Biochemist: The target is a bacterial PIN domain protein, with this sequence: MNKNKIEYLVETDILLDHLKNHSNSLSVLEKAMSSGICFTTVINSSELIYSVNSKNEKDILLSLLNALKVLGLHSRYSLYVDEYIGKVLSVRDAIICTVAKLNKLLILTDDTKKFENSGIKVLTSKDL

The starting minibinder is: SADDPNDRFSLKAVARAYRINLKNNPERLEEILPHISDEEKKYLGEGDVDDPEFLEWFRSLAKQ

Predicted complex (target, then binder):
């Protein structure tokens, strides 16, 4: 049972860094997956899918998404985004914060400035 | 080889993530086992992700 493991909301930058890792060194994503449960959202998967340059890239990306728990956006999430007014710079980031808060996830990203005033706990590559 | 270093994305990196996920999520492993042949079960373990036979198998999984 994995009830006591850390649950991460993995941001797009971490997923992209993993996808681009041709080395044998462990990525931040691999370290997170070894220590906890890794979620992402349909926003993150959509950003990555929108950015692919070929069918081969899309196939590889879809294989990664199958190894993650990709969360949908519940209709009620819009009712909470105003908690992040003045704390994050975009509706996109406010929705990410809402997903993290309501699902009790820690945000994993190296772009910590986006969420530093959100009240959501943020972990970086240096924390793993 | 299936993991071309000239490609932006690495199939090898994703195959490592796939295996870590199965190792740490027994419920996920139980979900996929009925769909994996007995011969294919050798690919779910600790084998070398640089193995061309493994990567070819993993690529075929990705296209489904």
């Amino acid at each position: 049972m994995n009830k006591n493991k850390i649950e991460y909301l993995v941001e797009t930058d971490i997923l992209l860094d993993h996808l681009k890792n041709h080395s044998n060194s462990l990525s931040v994503l691999e370290k997170a997956m070894s220590s906890g449960i890794c979620f992402t959202t349909v926003i993150n998967s959509s950003e990555l899918i929108y950015s692919v340059n070929s069918k081969n890239e899309k196939d590889i990306l879809l294989s990664l998404l199958n190894a993650l728990k990709v969360l949908g956006l519940h209709s009620r999430y819009s009712l909470y985004v105003d908690e992040y007014i003045g704390k994050v710079l975009s509706v996109r980031d406010a929705i990410i914060c809402t997903v993290a808060k309501l699902n009790k996830l820690l945000i994993l990203t190296d772009d910590t400035k986006k969420f530093e005033n959100s009240g959501i706990k943020v972990l970086t590559s240096k924390d793993l | 080889s299936a993991d071309d270093p000239n490609d932006r994305f690495s199939l090898k990196a994703v195959a490592r993530a796939y295996r870590i996920n199965l190792k740490n999520n027994p419920e996920r492993l139980e979900e996929i086992l009925p769909h994996i042949s007995d011969e294919e079960k050798k690919y779910l373990g600790e084998g070398d992700v640089d193995d061309p036979e493994f990567l070819e198998w993993f690529r075929s999984l990705a296209k489904q």

Structural biologist: All structures and binding effects here are computed rather than measured, and they may be mistaken.

Biochemist: What do F9W and I20R do to binding?

Structural biologist: They greatly weaken predicted binding, leaving no reliable pose. The binder's loop residue Phe9 lies against target Leu16, Leu19, Lys20, Glu57 and Ile60, while Ile20, on its first helix, rests on target Glu30 and Met33. Tryptophan may be too bulky for that largely hydrophobic site, but either change could be responsible.

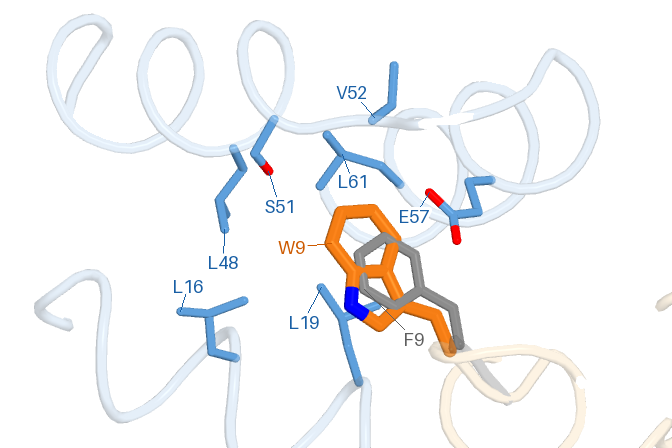
F9W near target Leu16, Leu19 and Glu57, with the old side chain gray, the new one orange and target residues blue. Dashes in these pictures mark polar contacts in a single prediction; only those that persist from model to model count as bonds in the text.

Biochemist: Do F9H and D50T leave binding better or worse than the incumbent's?

Structural biologist: Much worse in the prediction, with no dependable placement. The binder's Asp50, in a loop, only grazes target Asn24, so I suspect position 9, where a polar histidine would suit the target's leucines poorly.

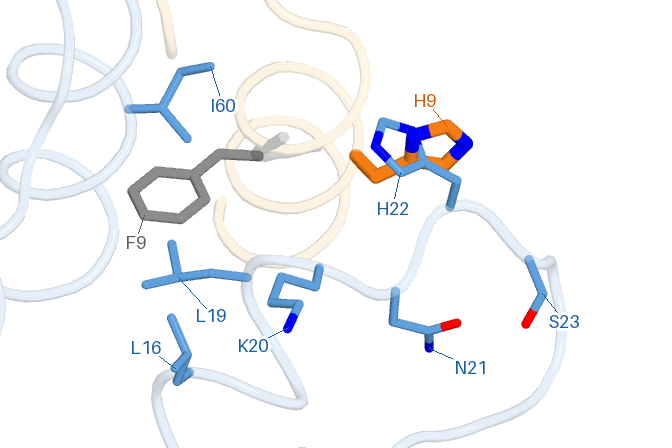
F9H, laid onto the earlier design's pose, near target Leu16, Leu19 and Ile60.

Biochemist: Tell me plainly whether R16L with F58M helps or harms.

Structural biologist: It harms predicted binding. Arg16, on the binder's first helix, forms a salt bridge with target Glu30 and a hydrogen bond to the target's Ser23 backbone. Leucine can make neither. On the fourth helix, methionine also gives up Phe58's contact with target Ser63, so both losses may matter.

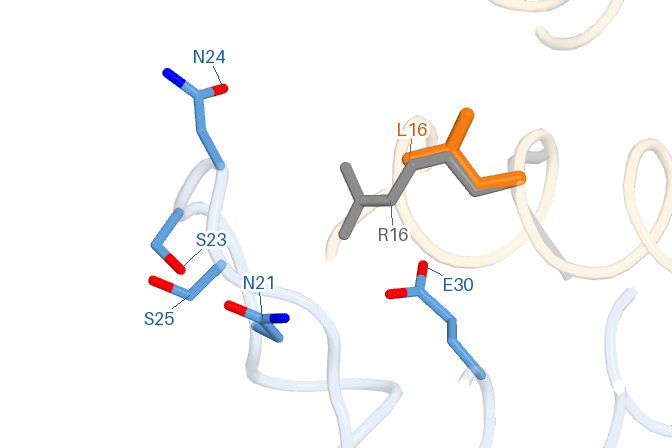
R16L near target Ser23 and Glu30.

Biochemist: Do I20K and K63E compromise binding?

Structural biologist: No, predicted binding is intact. The binder's new Lys20 still lies along target Glu30 and Met33, and adds a hydrogen bond to target Ser34. Its long carbon chain probably substitutes for isoleucine. Binder position 63, on the fourth helix, hardly reaches the target with either charge. Without a gain, neither change is kept.

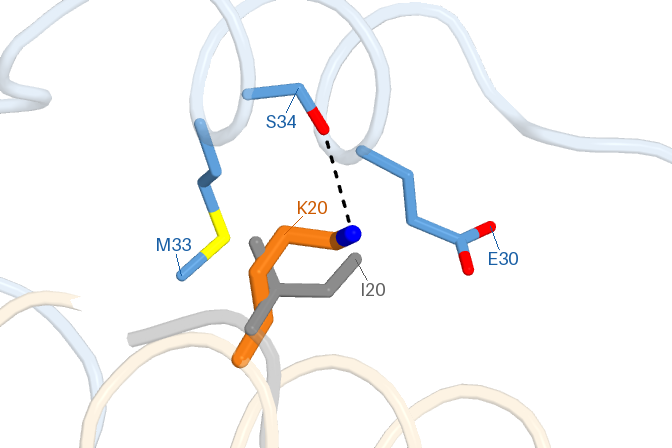
I20K beside target Glu30, Met33 and Ser34.

Biochemist: Verdict on S10T with Y18L?

Structural biologist: Strongly detrimental as modelled, with no trustworthy pose. The binder's Ser10, just before the first helix, makes a backbone-to-backbone hydrogen bond with target Leu19 and sits against target His22. Threonine's extra methyl might crowd that close approach. Binder Tyr18 only brushes target Ala67, though its replacement could contribute too.

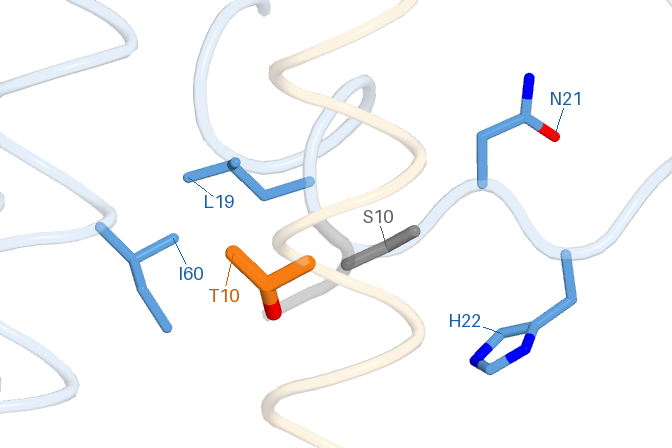
S10T near target Leu19 and His22.

Biochemist: What happens to binding with R8K and K63Q?

Structural biologist: It is predicted to weaken sharply, and no convincing pose emerges. The side chain of the binder's loop residue Arg8 forms a salt bridge with target Glu57 and a hydrogen bond to the target's Ser51 backbone. Lysine keeps the charge but lacks the broad guanidinium group, which may be needed to engage both. Binder position 63 seems too peripheral to explain this.

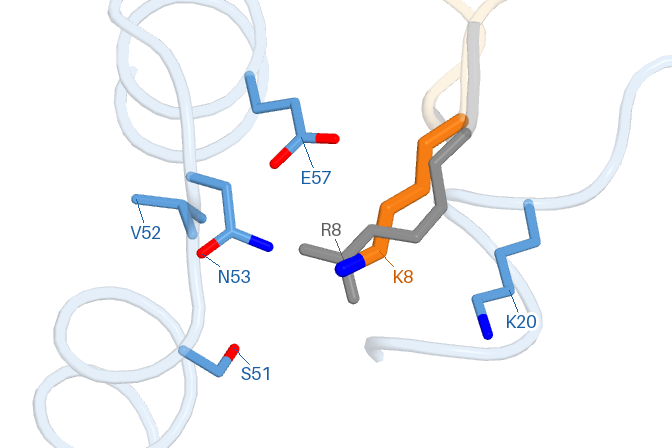
R8K near target Ser51 and Glu57.

Biochemist: Is the variant with R16N and N21Q better or worse than the incumbent?

Structural biologist: Worse, by the prediction. The binder's Asn16 is short and neutral, and loses the salt bridge to target Glu30. Farther along that helix, Asn21 rested on target Ala67; glutamine bonds to that residue's backbone and reaches target Met33. Those gains apparently fail to offset the losses.

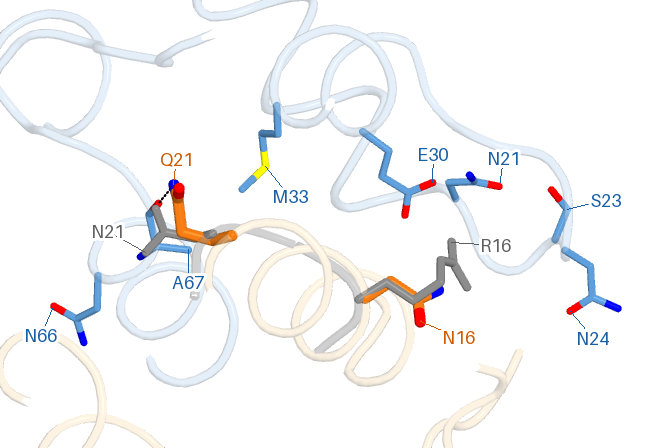
R16N and N21Q near target Glu30, Met33 and Ala67.

Biochemist: Do R8Y and I20Q help or harm?

Structural biologist: They do heavy harm to predicted binding, and the binder has no credible placement. Tyrosine cannot replace the binder's Arg8 in its salt bridge to target Glu57. Glutamine also puts a polar group where binder Ile20 meets target Met33, although lysine's tolerance there makes position 8 the likelier cause.

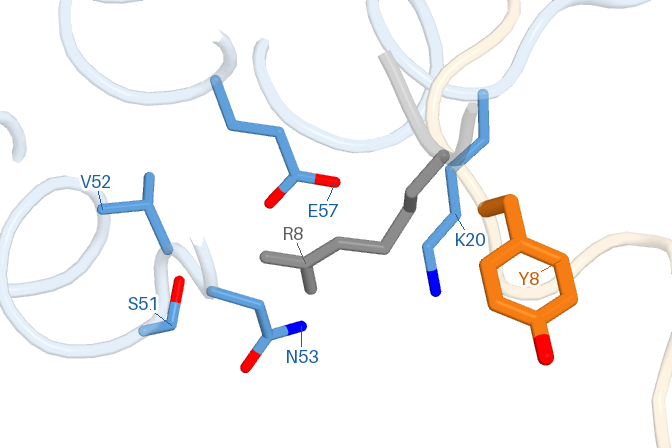
R8Y near target Ser51 and Glu57.

Biochemist: Tell me if A13Q with D50T compromises binding.

Structural biologist: Yes, predicted binding suffers. Ala13, on the binder's first helix, nestles against target His18 and bonds to it through the backbone. Glutamine keeps that bond and adds others to the target's Asn21 and Ser23 backbones, but binder Lys12 loses its bond to target Asn24. Binder Thr50 makes no lasting contact. The larger residue at 13 may disturb its neighbors.

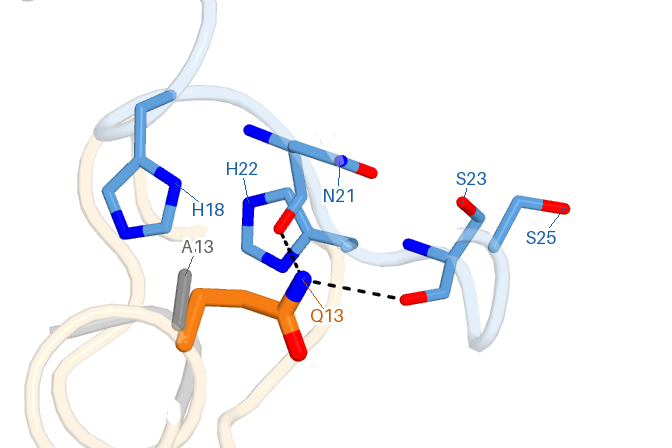
A13Q near target His18, Asn21 and Ser23.

Biochemist: Your verdict on D7T and I20Y?

Structural biologist: Very detrimental, according to the prediction. The binder's loop position 7 keeps its backbone bond to target His22, and Tyr20 extends isoleucine's contacts to target Leu26 and Ser34. Elsewhere, binder Leu11, Phe58 and Arg59 lose their hold on target Ile60, Ser63 and Asn56, respectively. The ring may tilt the binder, but the contacts don't settle it.

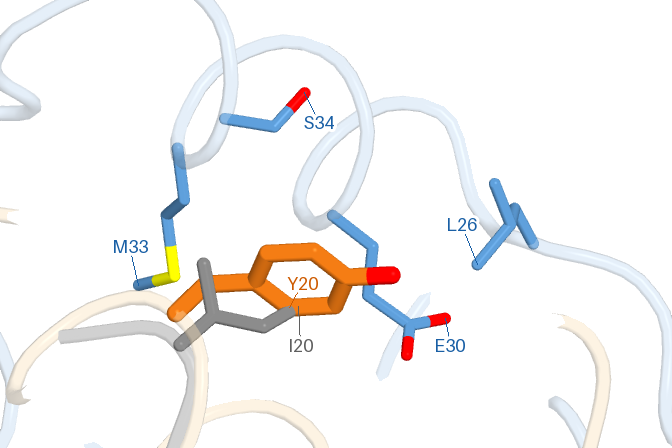
I20Y among target Leu26, Glu30, Met33 and Ser34.

Biochemist: What do S10Y and F58S do to binding?

Structural biologist: They weaken it severely in the model, which finds no reliable pose. Tyrosine brings a large ring where the binder's Ser10 hugs target Leu19 and His22, so crowding is plausible again. Serine also removes the binder's Phe58 ring, which touched target Ser63 and may support the binder's own fold.

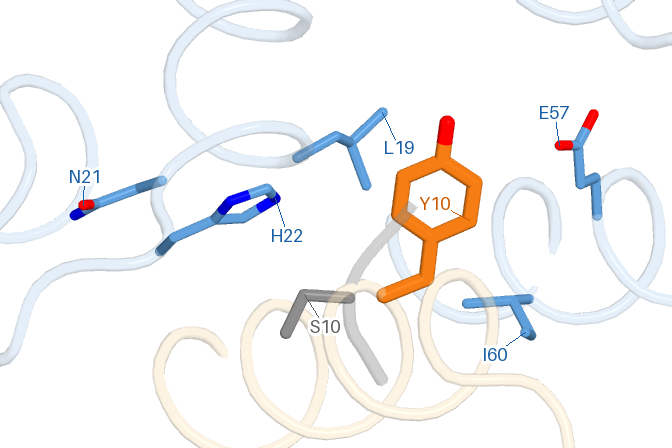
S10Y near target Leu19 and His22.

Biochemist: Better or worse than the incumbent with D7S and L33F?

Structural biologist: Far better as predicted, and this variant becomes the incumbent. The binder's Ser7 keeps the backbone bond to target His22, and its loop position 33 has no persistent target contact before or after. Elsewhere, binder Phe9 now reaches target Leu61, and Arg16 shifts its backbone partner from target Ser23 to Asn24. The changes may reseat the binder indirectly, but the contacts explain little and neither change can be credited alone.

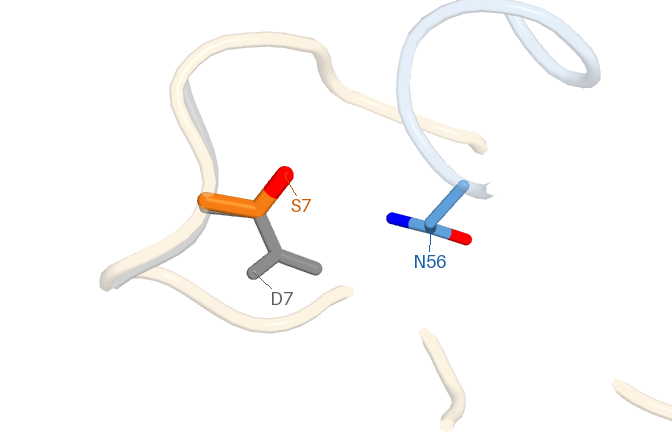
D7S with target Asn56.

Biochemist: Does D3I with P5L help or harm?

Structural biologist: Neither, really; predicted binding is about equal, so the incumbent stays. Asp3 and Pro5, in the binder's opening loop, only skim target His22, and their replacements make no stable contact. Hydrophobic side chains seem to find nothing to grip here.

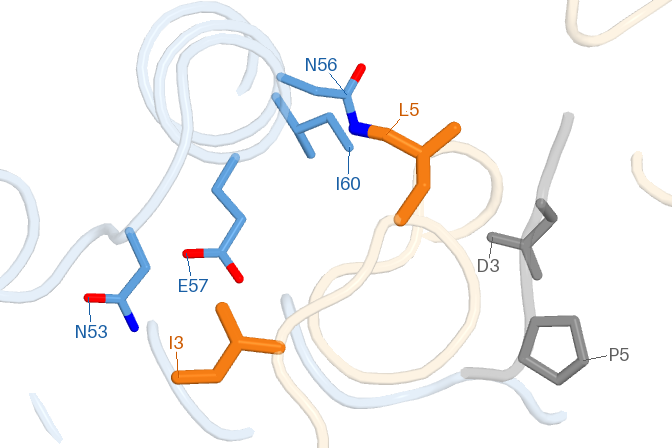
D3I and P5L, with the old binder laid onto the new pose, near target Asn53, Asn56, Glu57 and Ile60.

Biochemist: Do F9M and L11F compromise binding?

Structural biologist: Yes, the prediction is weaker. The binder's Met9 retains target Leu19, Glu57 and Ile60 but loses Leu16 and Leu61. Binder position 11, at the start of the first helix, touches target Ile60 either way. A flexible methionine probably fills the site less fully than phenylalanine.

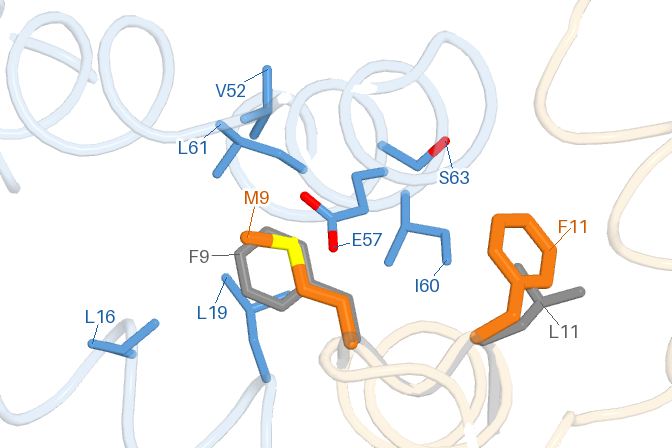
F9M and L11F near target Leu16, Leu19, Ile60 and Leu61.

Biochemist: Verdict on S7E and A13I?

Structural biologist: Detrimental in the model. The binder's Glu7 adds a hydrogen bond to target Asn56, and Ile13 spreads from target His18 onto Leu19 and Asn21. However, binder Lys12 loses its bond to the target's His22 backbone, and Arg16 lets go of target Asn24. Bulk at 13 may again be displacing this target loop.

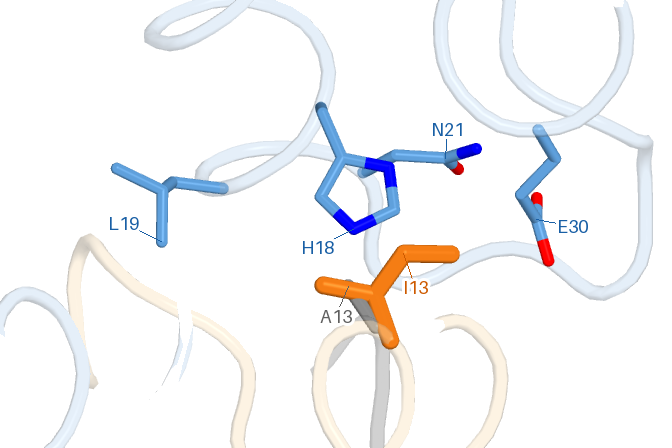
A13I near target His18, Leu19 and Asn21.

Biochemist: How does binding respond to K12R and A13G?

Structural biologist: It is predicted to fall steeply. The binder's Arg12 keeps lysine's bond to target Asn24 but misses the target's His22 backbone. Gly13 loses alanine's contacts with target His18 altogether. Glycine lacks the methyl group and tends to destabilize helices, so smaller may be no better than larger here.

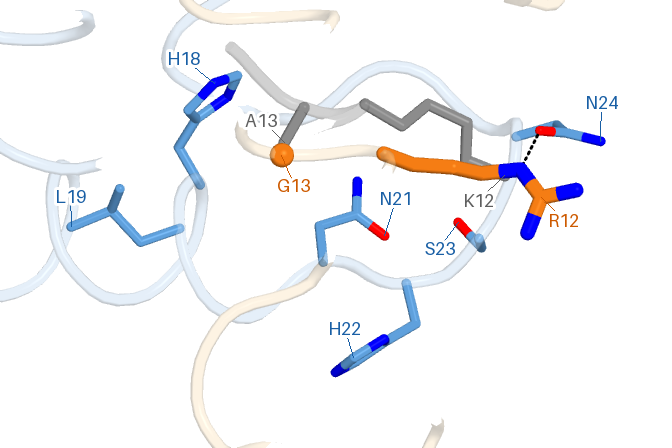
K12R and A13G near target His18, His22 and Asn24.

Biochemist: Do N21L and A62L leave binding better or worse than the incumbent's?

Structural biologist: Better, the prediction says, and both are carried forward. The binder's Leu21 trades asparagine's bond to the target's Ala67 backbone for nonpolar contact with that residue. On the fourth helix, Leu62 rests against target Ser63, which alanine scarcely reached. Leucine suits helices and may cover this target helix more snugly, though the two contributions can't be separated.

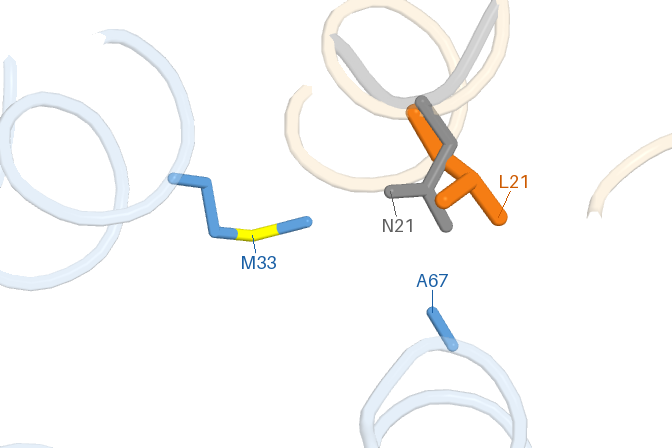
N21L near target Met33 and Ala67.

Biochemist: Plainly, do R8L and A13V help or harm?

Structural biologist: They badly harm predicted binding. The binder's Leu8 still touches target Lys20 and Glu57, but loses the salt bridge and the bond to the target's Ser51 backbone. Binder Val13 adds contact with target Leu19 and Asn21, while its neighbors Lys12 and Arg16 lose the same bonds as with isoleucine. Both changes probably cost something.

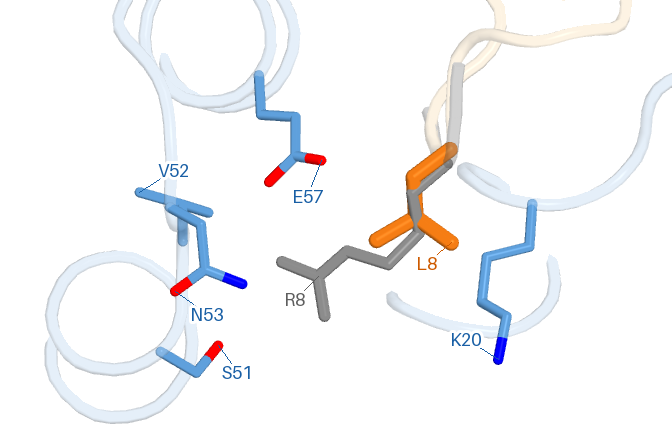
R8L near target Lys20, Ser51 and Glu57.

Biochemist: Is binding compromised by R28A and D50G?

Structural biologist: Yes, severely so in the prediction. In the incumbent, Arg28 on the binder's second helix bonds to the target's Asn66 backbone, and Asp50 bonds to target Asn24. Both bonds vanish with those side chains, and binder Lys12 also loses target His22 and Asn24. These outlying residues may brace the interface.

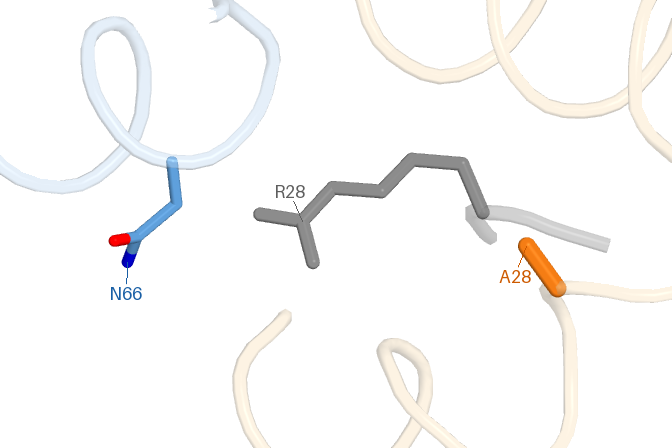
R28A near target Asn66.

Biochemist: Which design is best overall?

Structural biologist: The one carrying D7S, L33F, N21L and A62L, with a confidently modelled interface and far better predicted binding than the start: SADDPNSRFSLKAVARAYRILLKNNPERLEEIFPHISDEEKKYLGEGDVDDPEFLEWFRSLLKQ

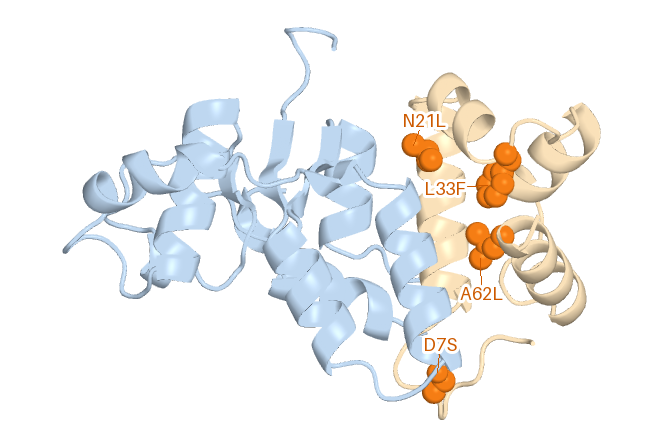
The final complex, with the target pale blue, the binder pale orange and side chains that differ from the start as orange spheres.

Biochemist: So what does this target want from a binder?

Structural biologist: Changes came in pairs, so single positions are inferences. The predictions favor phenylalanine at binder position 9, filling the site lined by target Leu16, Leu19, Ile60 and Leu61, and arginines at 8 and 16, paired with target Glu57 and Glu30. They favor serine at 10 and alanine at 13, where the binder's backbone bonds to target Leu19 and His18.

Around that core, they favor binder Lys12 and Asp50 bonding to target Asn24, binder Arg28 reaching the target's Asn66 backbone, and isoleucine or lysine at 20 against target Met33. Leucines at 21 and 62 appear to suit target Ala67 and Ser63, while Ser7 with Phe33 seems to help indirectly.

They argue against replacing Phe9 or the binder's interface arginines, enlarging positions 10 or 13, or putting glycine at 13. Extra contacts are a poor guide when they come at the expense of the hydrogen bonds to the target's loop around His22 and Asn24.